Fitting a nanobody to an anti-sigma factor antagonist

The surface this nanobody covers is mostly helical, a patch of greasy side chains mixed with small polar ones. It belongs to an anti-sigma factor antagonist from Brevibacillus, possibly one domain of the full protein.

Target sequence: MTTDKFSIVQQETDKAIVLYFHGELDLEVAATLFRDQLEAVVSGTEKELILDLTELSYIDSTGIGILVSILKIRDAKKAPLTVRNIPPGVLKLLEITGIAKFLLQGVKGGA

Starting nanobody: DVQLVESGGGLVQPGGSLRLSCAASESISSFDPMAWYRQGPGEQRELVAVIFPLDFTNYADSVKGRFTISRDNAKNMVYLLMSNLRPEDTAVYYCNRLLGEPWGQGTQVTVSS

Predicted complex (target, then binder):
Amino acid sequence: MTTDKFSIVQQETDKAIVLYFHGELDLEVAATLFRDQLEAVVSGTEKELILDLTELSYIDSTGIGILVSILKIRDAKKAPLTVRNIPPGVLKLLEITGIAKFLLQGVKGGA
Amino acid sequence: DVQLVESGGGLVQPGGSLRLSCAASESISSFDPMAWYRQGPGEQRELVAVIFPLDFTNYADSVKGRFTISRDNAKNMVYLLMSNLRPEDTAVYYCNRLLGEPWGQGTQVTVSS
Repeated sequence: MTTDKFSIVQQETDKAIVLYFHGELDLEVAATLFRDQLEAVVSGTEKELILDLTELSYIDSTGIGILVSILKIRDAKKAPLTVRNIPPGVLKLLEITGIAKFLLQGVKGGA
Repeated sequence: DVQLVESGGGLVQPGGSLRLSCAASESISSFDPMAWYRQGPGEQRELVAVIFPLDFTNYADSVKGRFTISRDNAKNMVYLLMSNLRPEDTAVYYCNRLLGEPWGQGTQVTVSS
């Protein structure tokens, strides 16, 4: 899914699907992106899902809501989720909102 | 922009319960986390409870097990059920989007014997 200010690059390996987030994740992109593109891959794979946030330059409350939605879906499926490379500014917002611990823990597969 | 009106506050004895309501003037995206904050006399506003998409919730340690946040997106409502209230819960309670502005007038909760 790509907009002028936000895109996700997907790579699949034998063990994982990696979603590389680029740009600004906010209200403008969030609902359409999640509904049209992300939900299927988030709910559809049993492989480890890795969210790589290296190039995520901005996030607002709606973007945080998207990350939490992914976490919740993966947890409900008991499917593995890893969030990595959270930029310091994004991490600070996640800590202020109280969600950083849960995203950093991720979801362990195969309980 | 979206207007948020808090109600349901009042005077209650320790151990009592209250349900706060937050009415939004228009639809709020189900992807937009909603929160209750509170501000006691001379204190900074603090996050009390947040409800994320798919009903994932998080609470301040001081209220865990006593407060429950919920929402009804069809009615544009957010609720805070407060039970086993203590004097230190006395504050003006505000509803907002997580990290949002502007703030409403809030609703006063006073816990006193």

Residues are numbered sequentially along each chain, not by an antibody scheme. Every structure and binding outcome here is computed, and none is measured. Each variant is made from the best design so far and compared with it.

The first variant puts glutamate in place of the binder's Phe31 and aspartate in place of Asn58, and computed binding goes down sharply. Phe31, in CDR1, lay against the target's Ala31, Phe34 and Ile66, while Asn58, in CDR2, hydrogen-bonded to the backbone of target Gly98. No reliable pose remains. Charges are probably costly on these largely nonpolar surfaces, though either swap could be responsible.

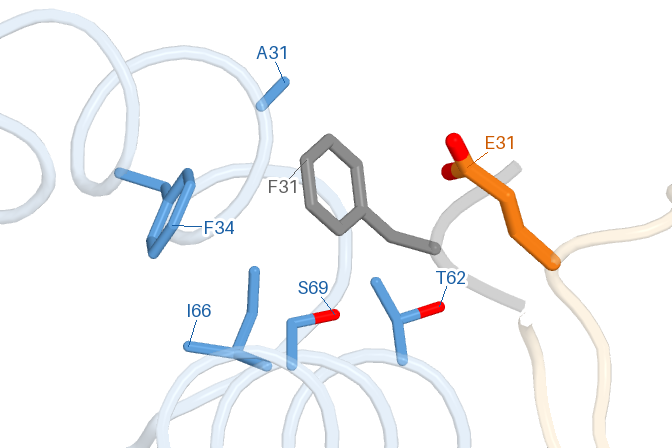
Glutamate in place of Phe31 near target Ala31, Phe34 and Ile66, with the old side chain gray, the new one orange and target residues blue. These views use one predicted model apiece and draw its polar contacts as dashes; the discussion ignores those that don't recur across predictions.

With tyrosine in place of Phe52 in CDR2 and arginine in place of Glu101 in CDR3, predicted affinity is about the same. Tyrosine keeps the ring's contacts with target Val68 and Ile99 and adds a hydrogen bond to the backbone of Thr97, but binder Leu54 loses target Ile73. Neither residue at 101 touches the target steadily. The starting design stays.

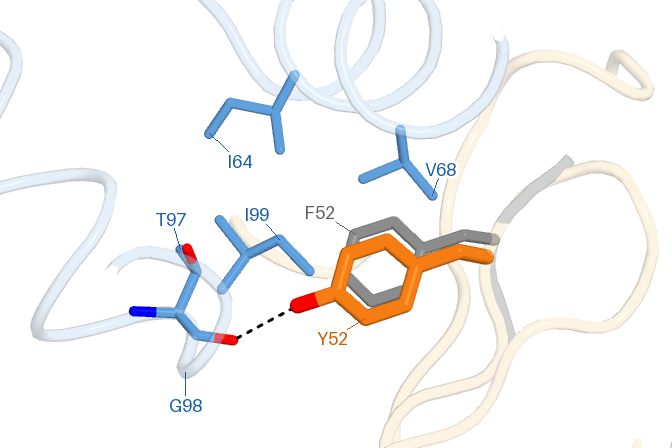
Tyrosine in place of Phe52, among target Ile64, Val68, Thr97, Gly98 and Ile99.

Aspartate in place of the binder's Leu98, in CDR3, is predicted to weaken binding greatly. Leucine rested on target Thr97, and the variant cannot be placed with confidence. Burying a carboxylate means stripping away its water, a cost this spot probably cannot repay.

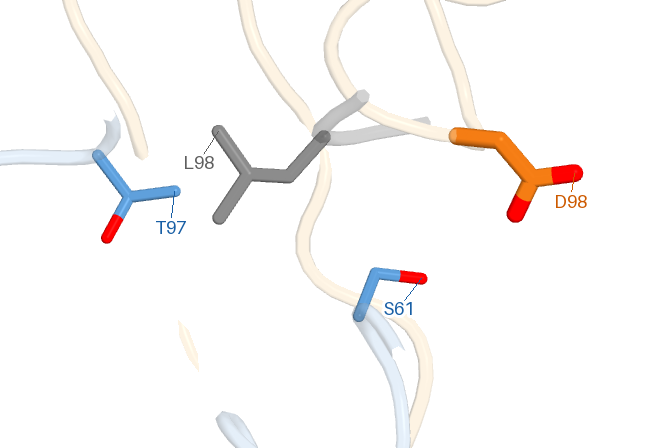
Aspartate in place of Leu98, overlaid on the earlier pose beside target Ser61 and Thr97.

Next come histidine in place of Phe31 and leucine in place of Asn58, and the modelled interaction gets stronger. The pose shifts, and His31 meets target Leu27 instead of the ring's former partners. Leu58 trades a backbone hydrogen bond for nonpolar contact with target Val68, Ile99 and Phe102. In the framework, binder Tyr37 now touches and hydrogen-bonds to target Thr97, and Leu47 moves from Thr97 to Gly98. Both swaps are carried forward.

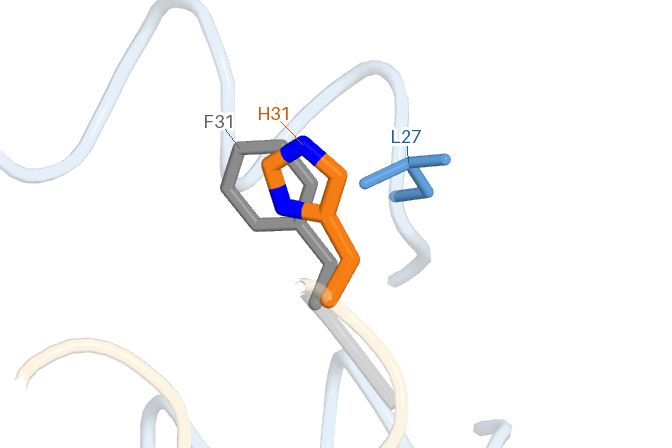
Histidine in place of Phe31 near target Leu27, with the earlier binder overlaid on this variant's pose.

Asparagine in place of Leu58 undoes one of those swaps, and predicted affinity is much lower. The hydrogen bond to target Gly98 returns, but the residue's nonpolar packing disappears, and the pose shifts, losing the new framework contacts. Because His31 is unchanged, this isolates the value of leucine, which apparently suits the greasy patch far better than an amide does. Leu58 stays.

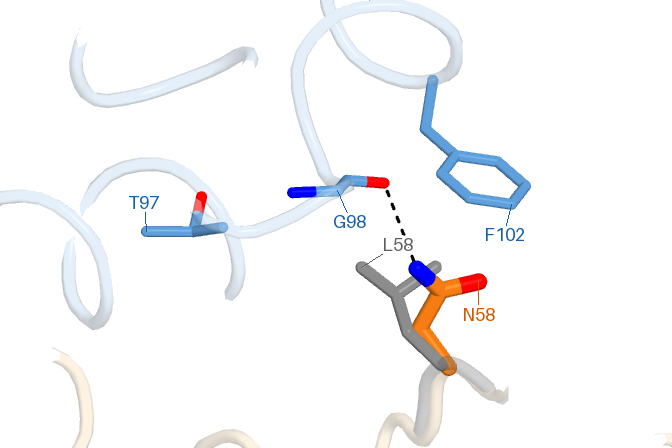
Asparagine in place of Leu58 near target Thr97, Gly98 and Phe102, with the earlier binder overlaid on this variant's pose.

Asparagine in place of the binder's Leu98 is predicted to be neutral. In the current pose, leucine touches target Ser61, Ile64, Thr97 and Ile99. Asparagine exchanges that packing for a hydrogen bond to Ser61, while binder residues 58 and 99 lose a little contact. Set beside aspartate, this suggests that the site tolerates polarity better than charge. Leucine is retained.

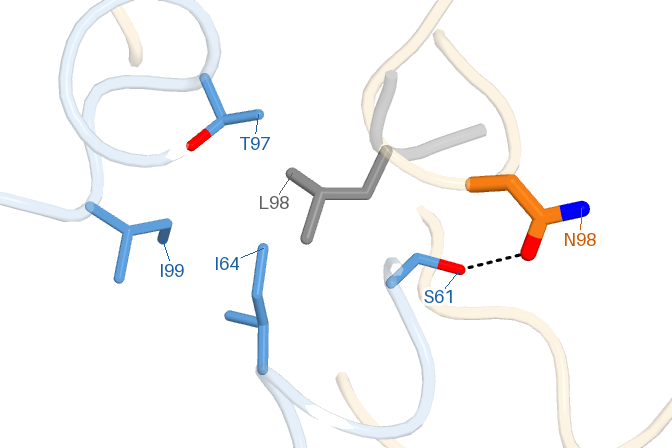
Asparagine in place of Leu98, among target Ser61, Ile64, Thr97 and Ile99.

Computed binding falls steeply with proline in place of Thr57 and arginine in place of Leu58. The backbone of Thr57 hydrogen-bonded to target Lys72, whereas proline makes no lasting contact. Arginine still reaches target Ile99 and Phe102 and bonds to the Gly98 backbone, but leaves Val68. The pose shifts, gaining CDR1 contacts and losing framework ones. Proline's rigidity, arginine's charge or both may be at fault.

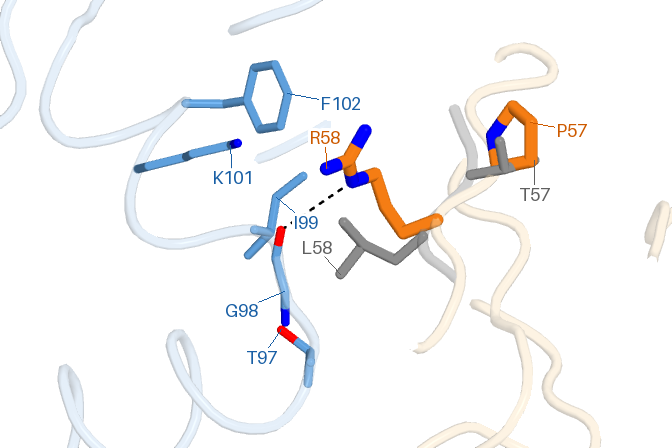
Proline in place of Thr57 and arginine in place of Leu58 near target Gly98, Ile99 and Phe102, with the earlier binder overlaid on this variant's pose.

Tyrosine in place of Phe52, now paired with glycine in place of Leu99 in CDR3, is predicted to be strongly deleterious. Phe52 sat against target Ile64, Gly65 and Val68, and Leu99 against Ser61, Ile96 and Thr97. The variant has no dependable pose. Tyrosine was tolerated earlier, so suspicion falls on glycine, which removes a side chain and loosens the loop, although that earlier test used a different pose.

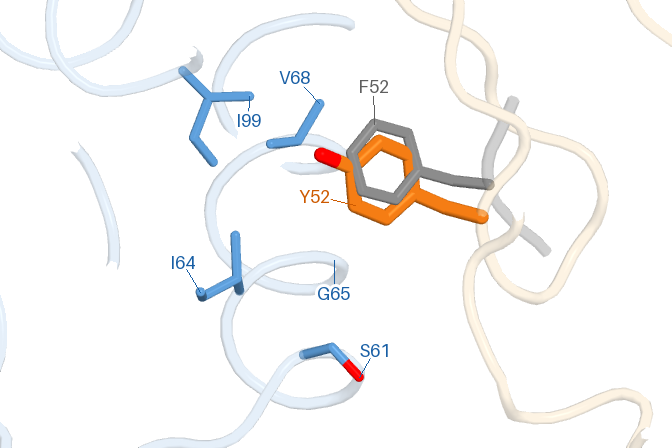
Tyrosine in place of Phe52, facing target Ile64, Gly65 and Val68.

The modelled interaction also gets much weaker with tryptophan in place of Phe52 and proline in place of Leu99. No convincing complex emerges to show what replaces their contacts. Tryptophan may be too broad for the space over target Gly65, and proline may bend CDR3 away from Ile96 and Thr97, but the effects cannot be separated.

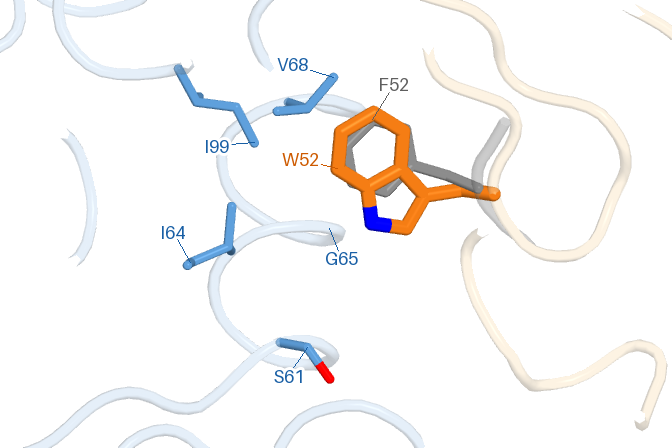
Tryptophan in place of Phe52, facing target Ile64, Gly65 and Val68.

Putting arginine in place of both Leu58 and Leu98 of the binder makes predicted affinity far lower. The two leucines flanked target Ile99, one also covering Val68 and Phe102, the other Ile64 and Thr97. The pose is now uncertain, plausibly because long, charged side chains fit poorly against this nonpolar stretch.

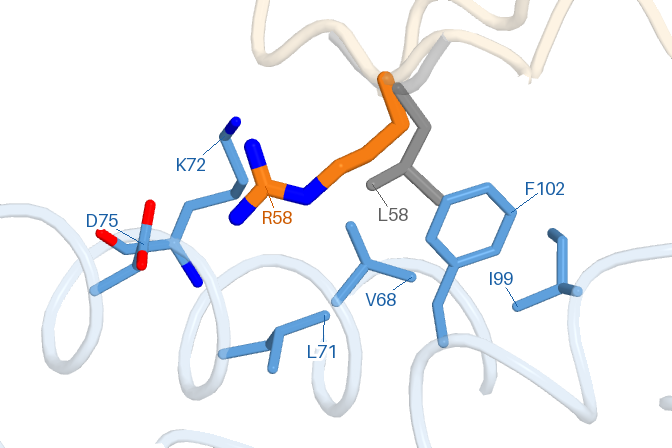
Arginine in place of Leu58, overlaid on the earlier pose near target Val68, Lys72, Ile99 and Phe102.

Aspartate in place of the binder's Leu99 sends computed binding sharply down, leaving no trustworthy pose. This swap comes alone, so position 99 matters in its own right. Leucine covered target Ile96 and Thr97, and a short, charged side chain is probably a poor substitute against their nonpolar groups.

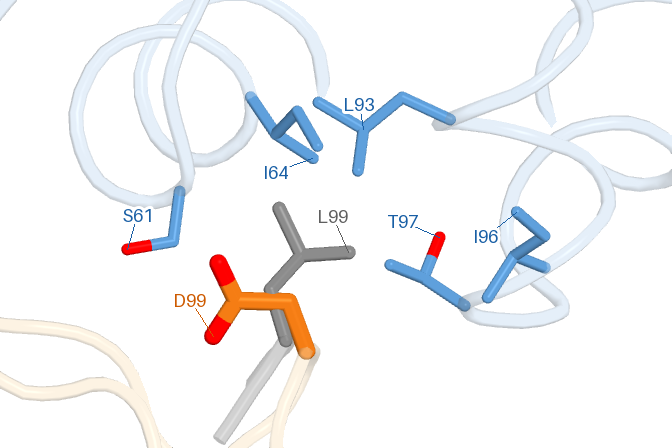
Aspartate in place of Leu99, near target Ser61, Leu93, Ile96 and Thr97.

Phenylalanine in place of the binder's Leu98 is predicted to weaken binding severely. Leucine fitted among target Ser61, Ile64, Thr97 and Ile99, while the ring yields no settled arrangement. Since asparagine was accepted here, the likely problem is size or shape. Being hydrophobic is not enough.

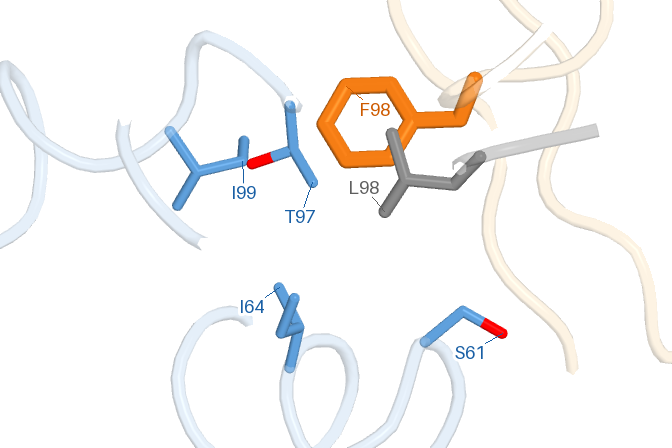
Phenylalanine in place of Leu98, among target Ser61, Ile64, Thr97 and Ile99.

With asparagine in place of Tyr59, in CDR2, predicted affinity is lower. Both residues only graze target Phe102, although binder Leu98 loses its contact with target Ile64. The contacts do not readily explain the drop; tyrosine may help support the nanobody's own structure. It stays.

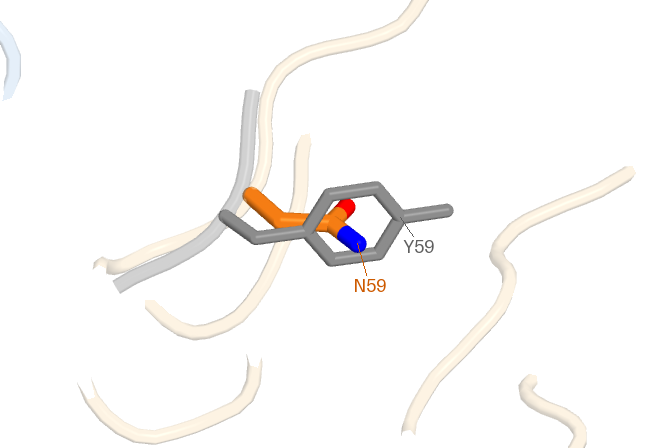
Asparagine in place of Tyr59, with no target residue close enough to be drawn.

Alanine in place of Pro33, in CDR1, leaves computed binding essentially unchanged. Proline leaned on target Ser61, which the smaller alanine only brushes. That contact seems to contribute little in this pose, and with nothing gained, proline is kept.

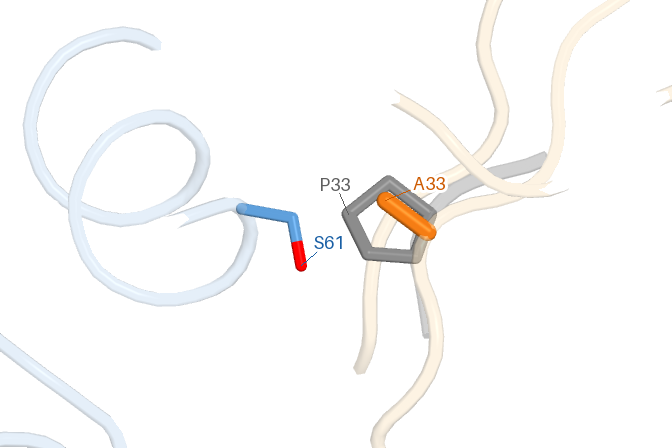
Alanine in place of Pro33, beside target Ser61.

Threonine in place of Asp32, also in CDR1, is predicted to strengthen binding. Aspartate had no steady partner in the current pose, whereas threonine hydrogen-bonds to target Thr62. The pose shifts, bringing binder Pro33 and Pro53 onto target Gly65 and Phe52 onto Ile99. The framework contacts of Tyr37 with Thr97 and Leu47 with Gly98 go, so they appear dispensable. Aspartate also bonded to Thr62 in the starting design, so shedding the charge may matter as much as the bond. Thr32 is carried forward.

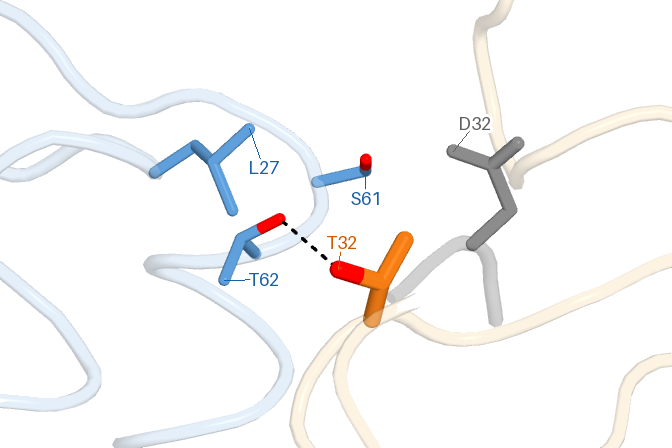
Threonine in place of Asp32, near target Leu27, Ser61 and Thr62.

With phenylalanine in place of both His31 and Leu99 of the binder, the modelled interaction gets much stronger. His31 had come to lie on target Ala31, Phe34 and Ile66; the restored phenylalanine keeps these and adds Ser69. Leu99 had been left touching only target Thr97, while Phe99 spreads over Leu93, Ile96 and Thr97. Binder Leu98 also gains contact with target Ser61. Both rings plausibly cover nonpolar surface more fully, though neither can be credited alone. Both are kept.

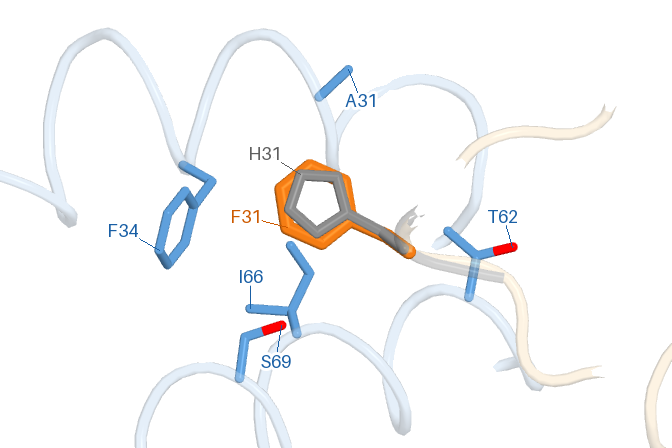
Phenylalanine in place of His31, among target Ala31, Phe34, Ile66 and Ser69.

This variant is the best design overall, with a confidently modelled interface and far higher predicted affinity than the start. Its net changes are Thr32, Leu58 and Phe99.

Final nanobody: DVQLVESGGGLVQPGGSLRLSCAASESISSFTPMAWYRQGPGEQRELVAVIFPLDFTLYADSVKGRFTISRDNAKNMVYLLMSNLRPEDTAVYYCNRLFGEPWGQGTQVTVSS

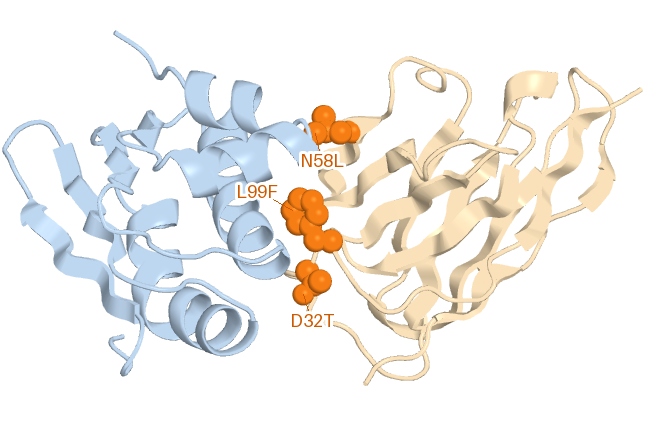
The final complex, with the target pale blue, the binder pale orange and side chains that differ from the start as orange spheres.

For this target, the predictions favor hydrophobic side chains matched to the space available. Binder Leu58 has the clearest support, covering target Ile99 and Phe102 alongside Phe56. Phenylalanines at binder positions 31 and 99 are favored as a pair, the first against target Ala31, Phe34 and Ile66, the second against Leu93, Ile96 and Thr97. Between them, binder Phe52 lies on target Ile64, Val68 and Ile99.

Near target Ser61 and Thr62, the predictions favor modest, uncharged binder residues: threonine at 32, leucine or asparagine at 98, and proline or alanine at 33. Tyr59 is worth keeping despite its slight contact. They argue against aspartate at binder positions 98 and 99, phenylalanine at 98 and a return to asparagine at 58. Charges at 31 and 58, arginine at 98, tryptophan at 52, proline at 57, and glycine or proline at 99 are also suspect, though each was seen only alongside another swap.